A methionine sits on a loop of the target, a thioredoxin-like fold domain-containing protein, and offers a long, flexible, nonpolar side chain to any partner. Together with a neighbouring short helix, this loop forms the site for a helical minibinder of 79 residues. Every structure and outcome here is computed rather than measured.

Target sequence: MKTFKVLGGGCRNCEMTAKAIAQAAKEAGVEIQLEKVTDMAEILGHGVMSTPGVVLDGQVVHAGGVPAPDQVRAWLDE

Starting binder: PPSPRERFVLANIHTLLRAIERAAAEQVLPAEWPGVSPEMLRMRREFFMQMLRWFIARTPDREVRRRLRRLLRETEALM

The predicted pose of the binder on its target:
Amino acid sequence: MKTFKVLGGGCRNCEMTAKAIAQAAKEAGVEIQLEKVTDMAEILGHGVMSTPGVVLDGQVVHAGGVPAPDQVRAWLDE
Amino acid sequence: PPSPRERFVLANIHTLLRAIERAAAEQVLPAEWPGVSPEMLRMRREFFMQMLRWFIARTPDREVRRRLRRLLRETEALM
Repeated sequence: MKTFKVLGGGCRNCEMTAKAIAQAAKEAGVEIQLEKVTDMAEILGHGVMSTPGVVLDGQVVHAGGVPAPDQVRAWLDE
Repeated sequence: PPSPRERFVLANIHTLLRAIERAAAEQVLPAEWPGVSPEMLRMRREFFMQMLRWFIARTPDREVRRRLRRLLRETEALM
């Protein structure tokens, strides 16, 4: 089971990113854990300086802007 | 009390300051950047200011705070 963290607090793009990951997982029939991270120390601890950030199983895979649906799908297939 | 992650981030402030200043010059302060929409640049600047304020409130080093405040003012002027 994959664990996603969406880094960034309360912004529209951060919400869109979380929704895109959840929807893609539902469509693919994949069970995931999804957490929204707003704590600045945790965000900076990942080395992310642009939001939304996406962390997959402890590894940063995206920073800045809402990820494209095909990119989200590729993360689910990893 | 500060979390372990917060302590780690603050302990590395001088290394992070260099990265912050580079990001400002290369990604935040330029008026335009190839492949970056105006919305994305605005979002980048908003997060950058939030990050600067977080450090300014927490670092005891006066020189670091002074440099971060300068970057904050410069970024605010672009908004």

That methionine is target M49, and the short helix runs from target M40 to G45. The binder faces them with R5, V9 and I20 from its first helix and F47, Q50, M51, W54 and F55 from its second. Each variant is built on the current lead, initially the starting binder, and judged against it.

Problem. Is R to L at position 7, with W to Y at position 54, bad news for binding?

Solution. Yes, predicted binding suffers. Binder R7 has no lasting contact, whereas W54 lies against target M40, A41 and L44. The variant cannot be placed reliably, so we can only infer that the smaller, more polar tyrosine covers this patch less well.

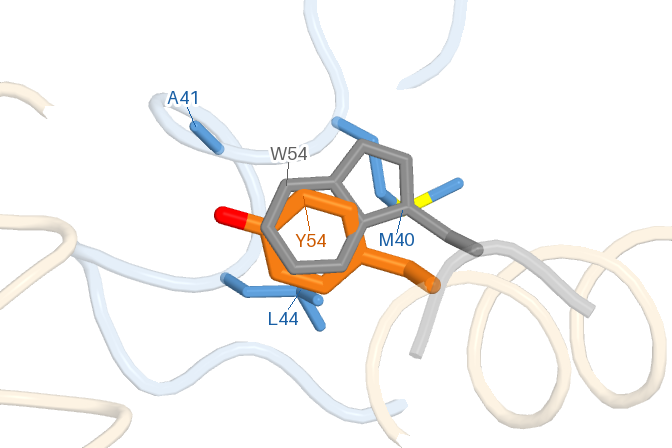
W to Y at position 54, with the old side chain gray, the new one orange, and target M40, A41 and L44 blue. The close-ups each come from a single predicted structure, whose polar contacts are dashed; the description keeps to bonds found in a majority of the models.

Problem. What verdict would you give E to W at position 6 with M to N at position 43?

Solution. Unfavourable; predicted binding goes down. Binder E6 only grazes target A41, and M43 rests on target C11. The variant's position is uncertain, leaving us unable to say whether the added bulk or the added polarity is responsible.

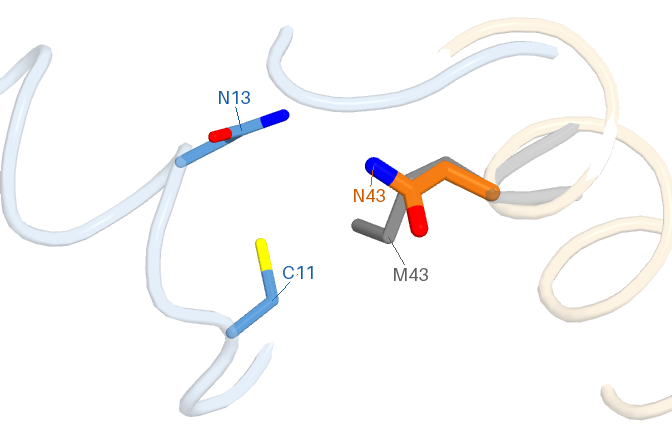
M to N at position 43, overlaid on the earlier pose, with target C11 and N13.

Problem. Given A to R at position 19 and A to F at position 23, would the binder hold on more firmly?

Solution. Yes, far more firmly, by prediction. Neither alanine keeps in touch with the target, but both replacements reach target M49, while binder M43 loses its contact with target C11. Covering the loop methionine probably explains the gain, although we cannot yet divide the credit. This becomes the current lead.

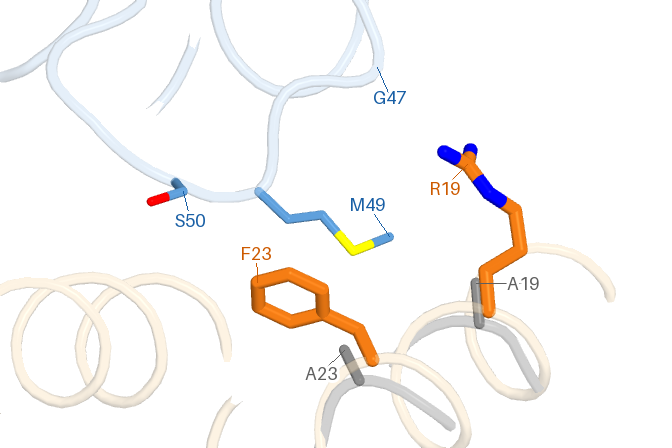
A to R at position 19 and A to F at position 23, with target G47, M49 and S50.

Problem. Frankly, does R to Y at position 5, with V to H at position 9, spell trouble?

Solution. Yes, modelled binding suffers. Tyrosine keeps arginine's contacts with target A41 and E42 and adds G45. Histidine touches target L44 as valine does, adds A41, and hydrogen-bonds to the backbone of A41 and G45. But binder W54 loses target L44, so perhaps the new contacts come at the price of better nonpolar packing.

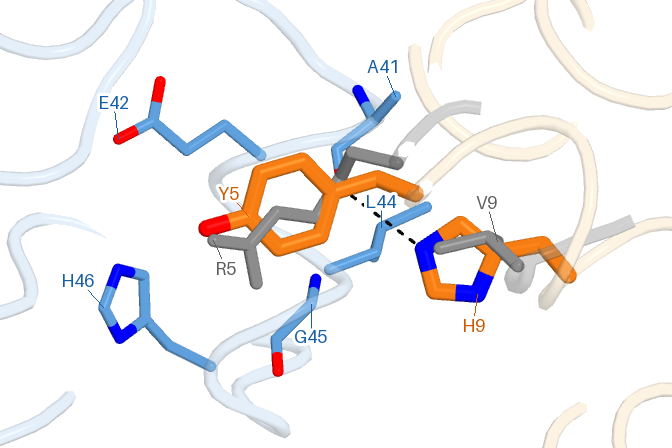
R to Y at position 5 and V to H at position 9, with target A41, E42, L44 and G45.

Problem. How would you judge R to A at position 5 with F to L at position 55?

Solution. Favourably; predicted binding goes up, and both substitutions are carried forward. Alanine keeps target A41 and gives up E42, while leucine takes over phenylalanine's contact with target L44. Smaller side chains may let the helices settle together more comfortably, though either substitution could be responsible.

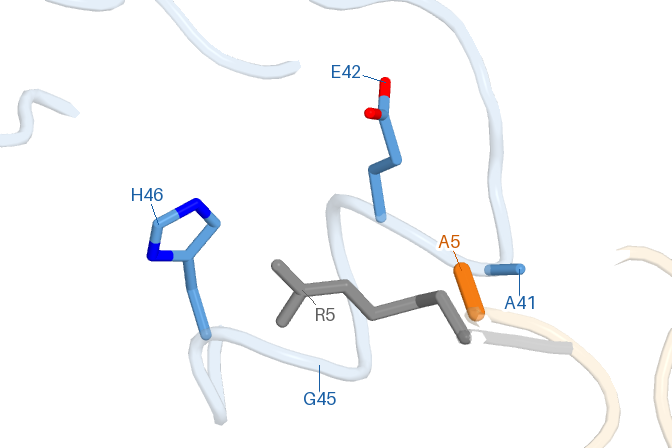
R to A at position 5, with target A41, E42, G45 and H46.

Problem. Is R to A at position 19, with W to V at position 33, bad news?

Solution. No, good news: predicted binding rises, and this becomes the current lead. Position 19 goes from resting on target M49 to merely brushing it, and position 33, in a binder loop, makes no lasting contact either way. The contacts do not explain the gain, but they suggest that the earlier advance owes more to binder F23 than to R19.

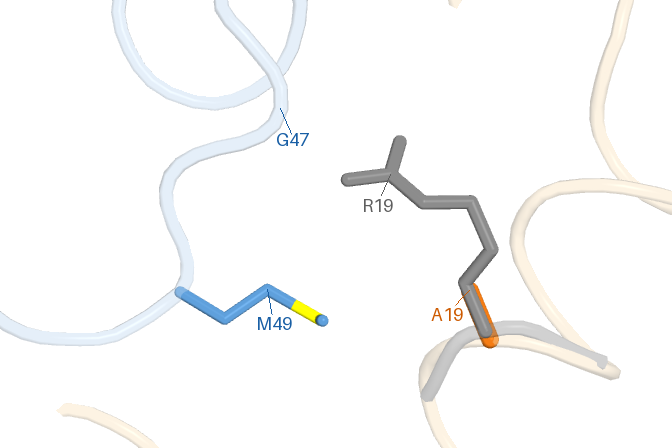
R to A at position 19, with target G47 and M49.

Problem. Would Q to F at position 50 and M to G at position 51 give a firmer hold?

Solution. No, the predicted hold is far weaker. Phenylalanine meets target M40, as glutamine does. Binder M51, however, spans target M40, L44 and M49, and glycine retains only a faint touch on M40. It probably leaves a central cavity, and its flexibility may also loosen the helix.

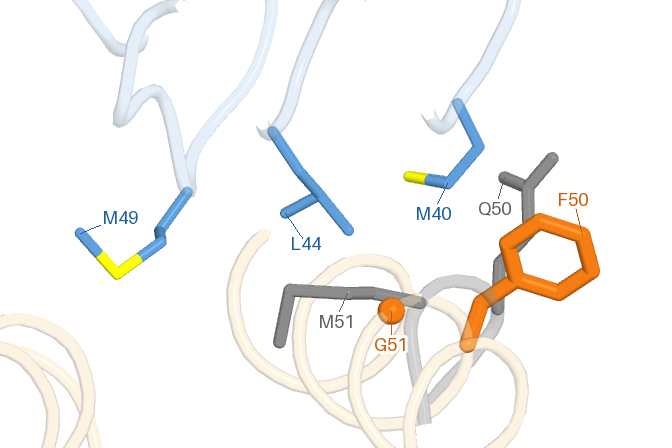
M to G at position 51 and Q to F at position 50, with target M40, L44 and M49.

Problem. What is your verdict on F to Q at position 47 with M to W at position 51?

Solution. Very unfavourable; computed binding falls steeply. In the current lead, F47 covers target M40, M49, S50 and T51, next to the space binder M51 fills. No dependable arrangement emerges for the variant. A polar amide replacing one nonpolar side chain and a bulky ring replacing the other could each spoil the fit.

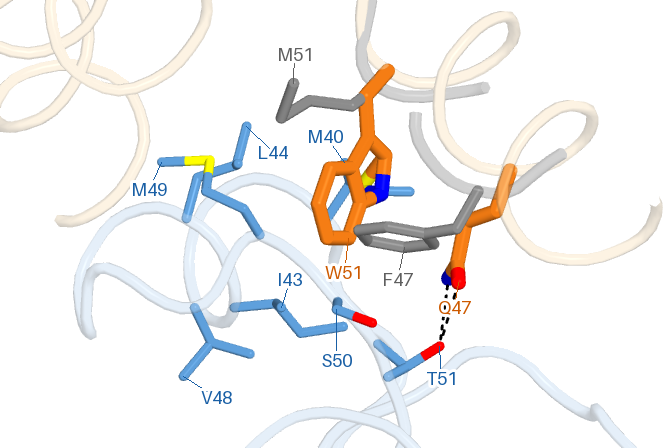
M to W at position 51 and F to Q at position 47, with target M40, L44, M49, S50 and T51.

Problem. Should we worry about A to L at position 5 with F to A at position 23?

Solution. Yes, predicted binding suffers. Leucine keeps target A41 and adds E42, but alanine hardly reaches target M49, where the ring lies in the current lead. Binder A19, M43 and F47 gain contacts with target M49, C11 and I43 respectively, apparently too little to make up for the missing ring.

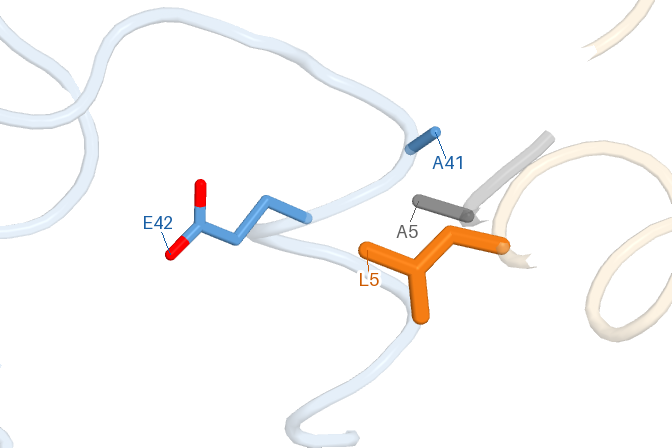
A to L at position 5, with target A41 and E42.

Problem. With V to A at position 9 and F to Y at position 47, would the binder grip more tightly?

Solution. No, far less tightly, by prediction. Alanine loses valine's contacts with target A41 and L44. Tyrosine keeps phenylalanine's neighbours, target M40, M49, S50 and T51, but brings a hydroxyl that may be costly to bury. Either effect, or both, could explain the fall.

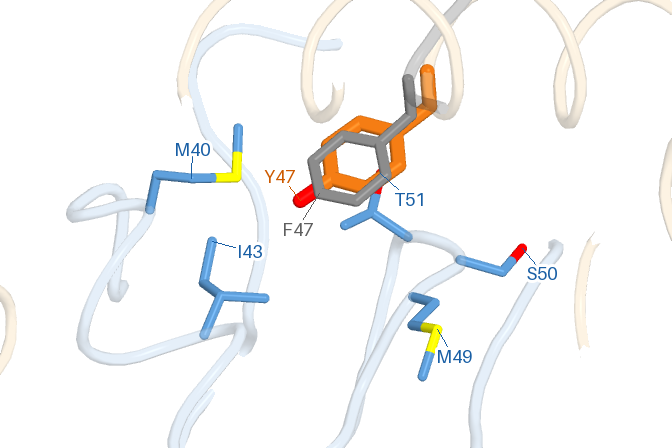
F to Y at position 47, with target M40, I43, M49, S50 and T51.

Problem. What verdict suits M to D at binder position 40 with M to I at position 51?

Solution. Neutral; predicted binding is about flat, and the current lead stays. The binder's own M40 skims target G65, and aspartate skims target N13 instead. Isoleucine preserves the contacts with target M40, L44 and M49, so it seems an adequate nonpolar filler. Meanwhile binder F47 gains target I43, and Q50 loses target M40.

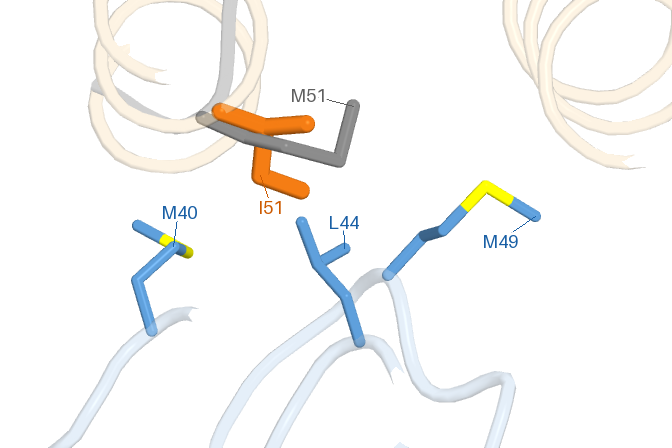
M to I at position 51, with target M40, L44 and M49.

Problem. Honestly, is F to M at position 8, with F to N at position 23, bad news?

Solution. Yes, binding is predicted to suffer. Position 8 loses a marginal contact with target G45. Asparagine still lies against target M49, but a small polar amide is presumably a poorer partner for methionine's sulfur and hydrocarbon than an aromatic face.

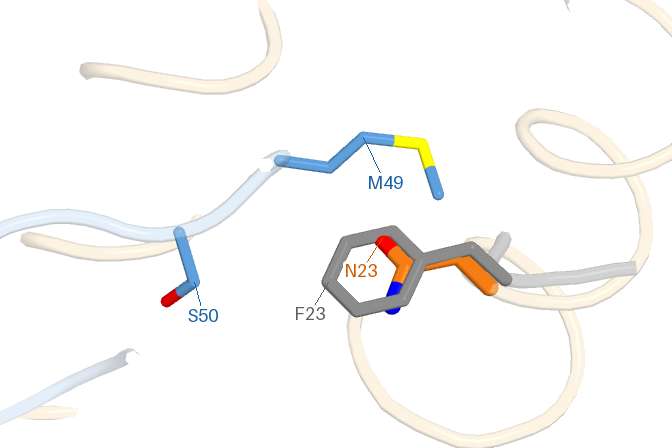
F to N at position 23, with target M49 and S50.

Problem. Would E to Q at position 6 and F to G at position 23 strengthen the hold?

Solution. No, the modelled hold is far weaker. Glutamine grazes target A41 just as glutamate does, whereas glycine lets go of target M49. That points to position 23, where glycine removes the packing surface and may destabilize the helix too.

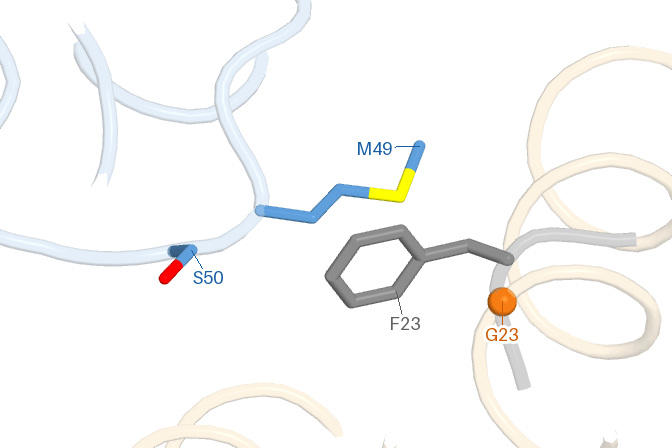
F to G at position 23, with target M49 and S50.

Problem. How would you rate R to L at position 7 with M to I at position 51?

Solution. Neutral; computed binding hardly moves, and neither substitution is kept. Position 7 stays clear of the target. Isoleucine again reaches target M40, L44 and M49, and binder Q50 again loses target M40. Since leucine at position 7 appears tolerated here, tyrosine at position 54 is the likelier cause of the first variant's loss.

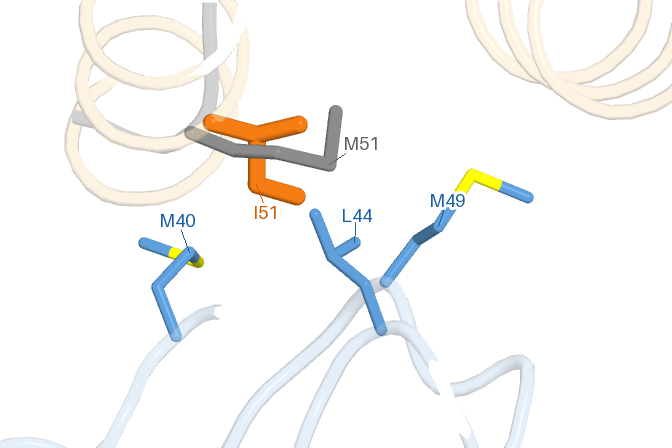
M to I at position 51, beside target M40, L44 and M49.

Problem. Does F to V at position 23, with L to F at position 55, bode ill for binding?

Solution. Yes, predicted binding suffers greatly. Valine is nonpolar but short, and scarcely reaches the ring's partner, target M49. Phenylalanine at position 55 keeps leucine's contact with target L44, while binder V9 loses target A41. Too little reach at one end may combine with crowding at the other.

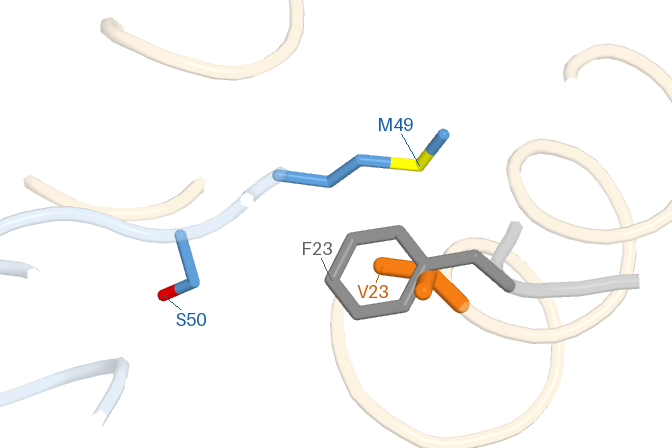
F to V at position 23, with target M49 and S50.

Problem. Given W to V at position 54 and L to M at position 55, would the binder hold on more firmly?

Solution. No, it is expected to hold far less firmly. In the current lead, W54 covers target M40, A41 and L44, with L55 also against L44. The variant has no trustworthy placement. Valine plausibly cannot replace the broad tryptophan ring, though methionine may share the blame.

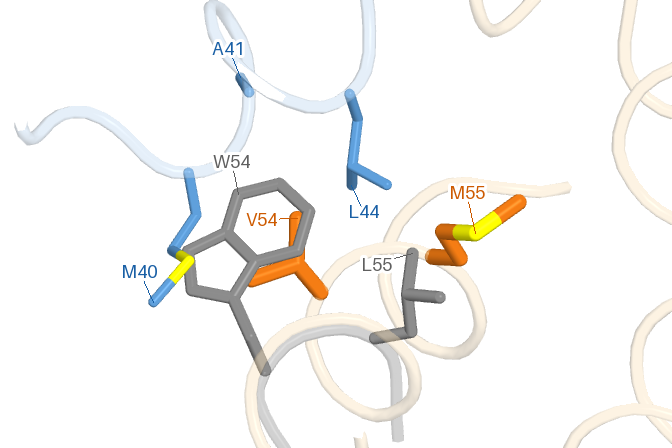
W to V at position 54 and L to M at position 55, with target M40, A41 and L44.

Problem. What verdict would you give F to I at position 23 with F to A at position 47?

Solution. Very unfavourable; predicted binding drops sharply. Both original rings meet target M49, and binder F47 also touches target M40, S50 and T51. The new contacts are too uncertain to read, but removing both rings probably strips away much of the loop's cover.

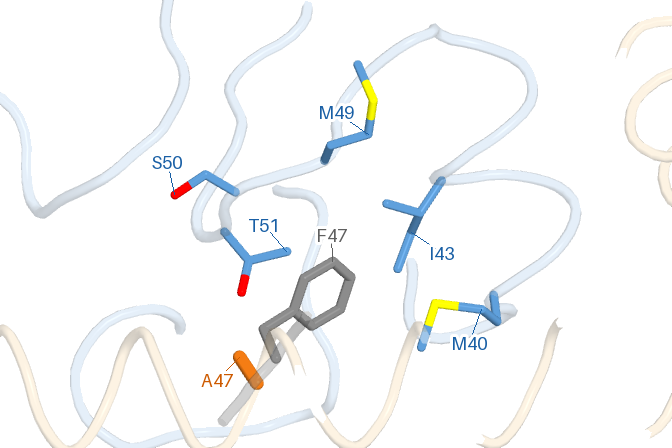
F to A at position 47, with target M40, I43, M49, S50 and T51.

Problem. Is M to T at position 51, with W to F at position 54, bad news?

Solution. Yes, modelled binding suffers. Threonine keeps target L44 but loses M40 and M49, while phenylalanine retains tryptophan's partners, target M40, A41 and L44. The lost contacts implicate the short, polar threonine, without clearing the smaller ring.

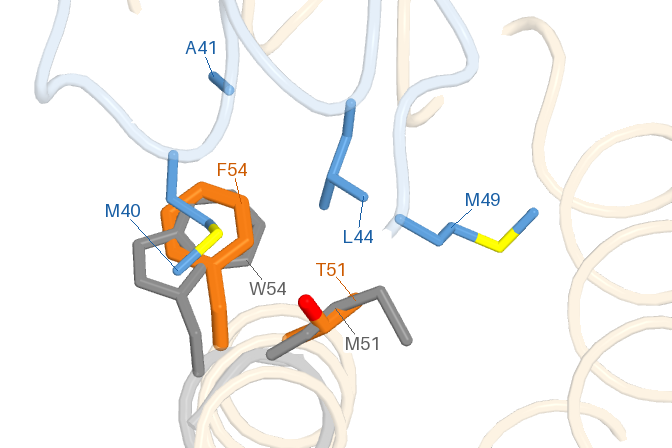
W to F at position 54 and M to T at position 51, with target M40, A41, L44 and M49.

Problem. Would M to R at position 51, again with W to F at position 54, give a firmer grip than the current lead?

Solution. No, the predicted grip is far weaker, and the variant cannot be positioned with any certainty. It differs from the previous variant only at position 51, so arginine accounts for the further loss. The likely reason is that a long, charged side chain fits badly among target M40, L44 and M49, where methionine otherwise sits.

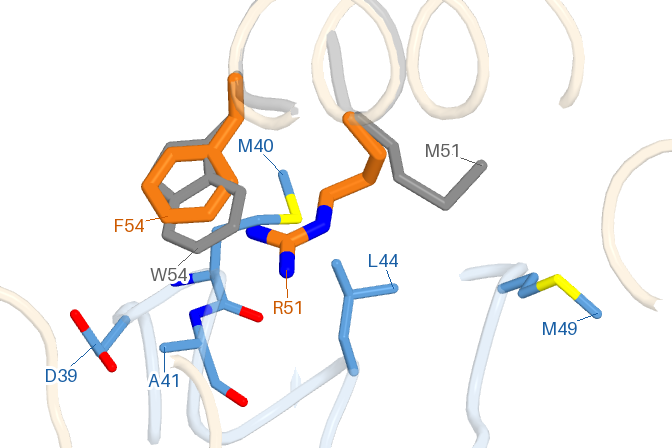
M to R at position 51 and W to F at position 54, overlaid on the earlier pose, with target D39, M40, A41, L44 and M49.

The best design overall is the sixth variant, which has a confidently modelled interface and is predicted to bind far better than the start. It carries R to A at position 5, A to F at position 23, W to V at position 33 and F to L at position 55, with position 19 back at alanine.

Final binder: PPSPAERFVLANIHTLLRAIERFAAEQVLPAEVPGVSPEMLRMRREFFMQMLRWLIARTPDREVRRRLRRLLRETEALM

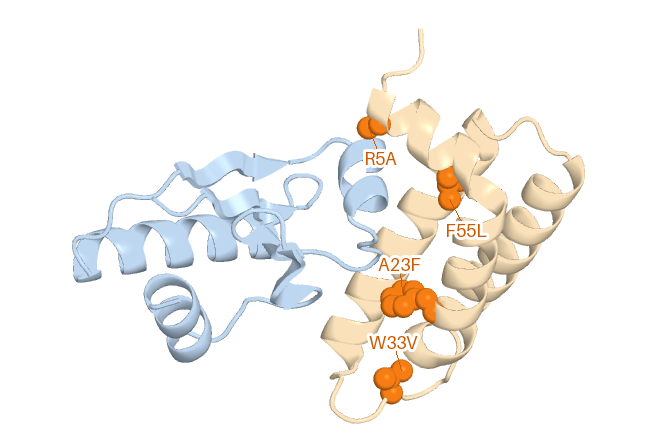
The whole final complex, with the target pale blue, the binder pale orange, and side chains that differ from the start as orange spheres.

What, then, does this target want? The predictions favour a close nonpolar fit around target M40, L44 and M49. At the loop, they favour phenylalanine at binder positions 23 and 47, with I20 alongside. Between loop and helix, binder position 51 does best with a medium-sized nonpolar side chain, methionine or isoleucine. Along the target helix, they favour the binder's broad W54, supported by the smaller A5, V9 and L55.

Because the substitutions come in pairs, most of these preferences are inferences. Within that limit, the predictions argue against shrinking the rings at positions 23, 47 and 54, putting glycine in the contacting helices, placing polar or charged groups in the central patch, and pursuing extra contacts at the edge at the expense of that packing.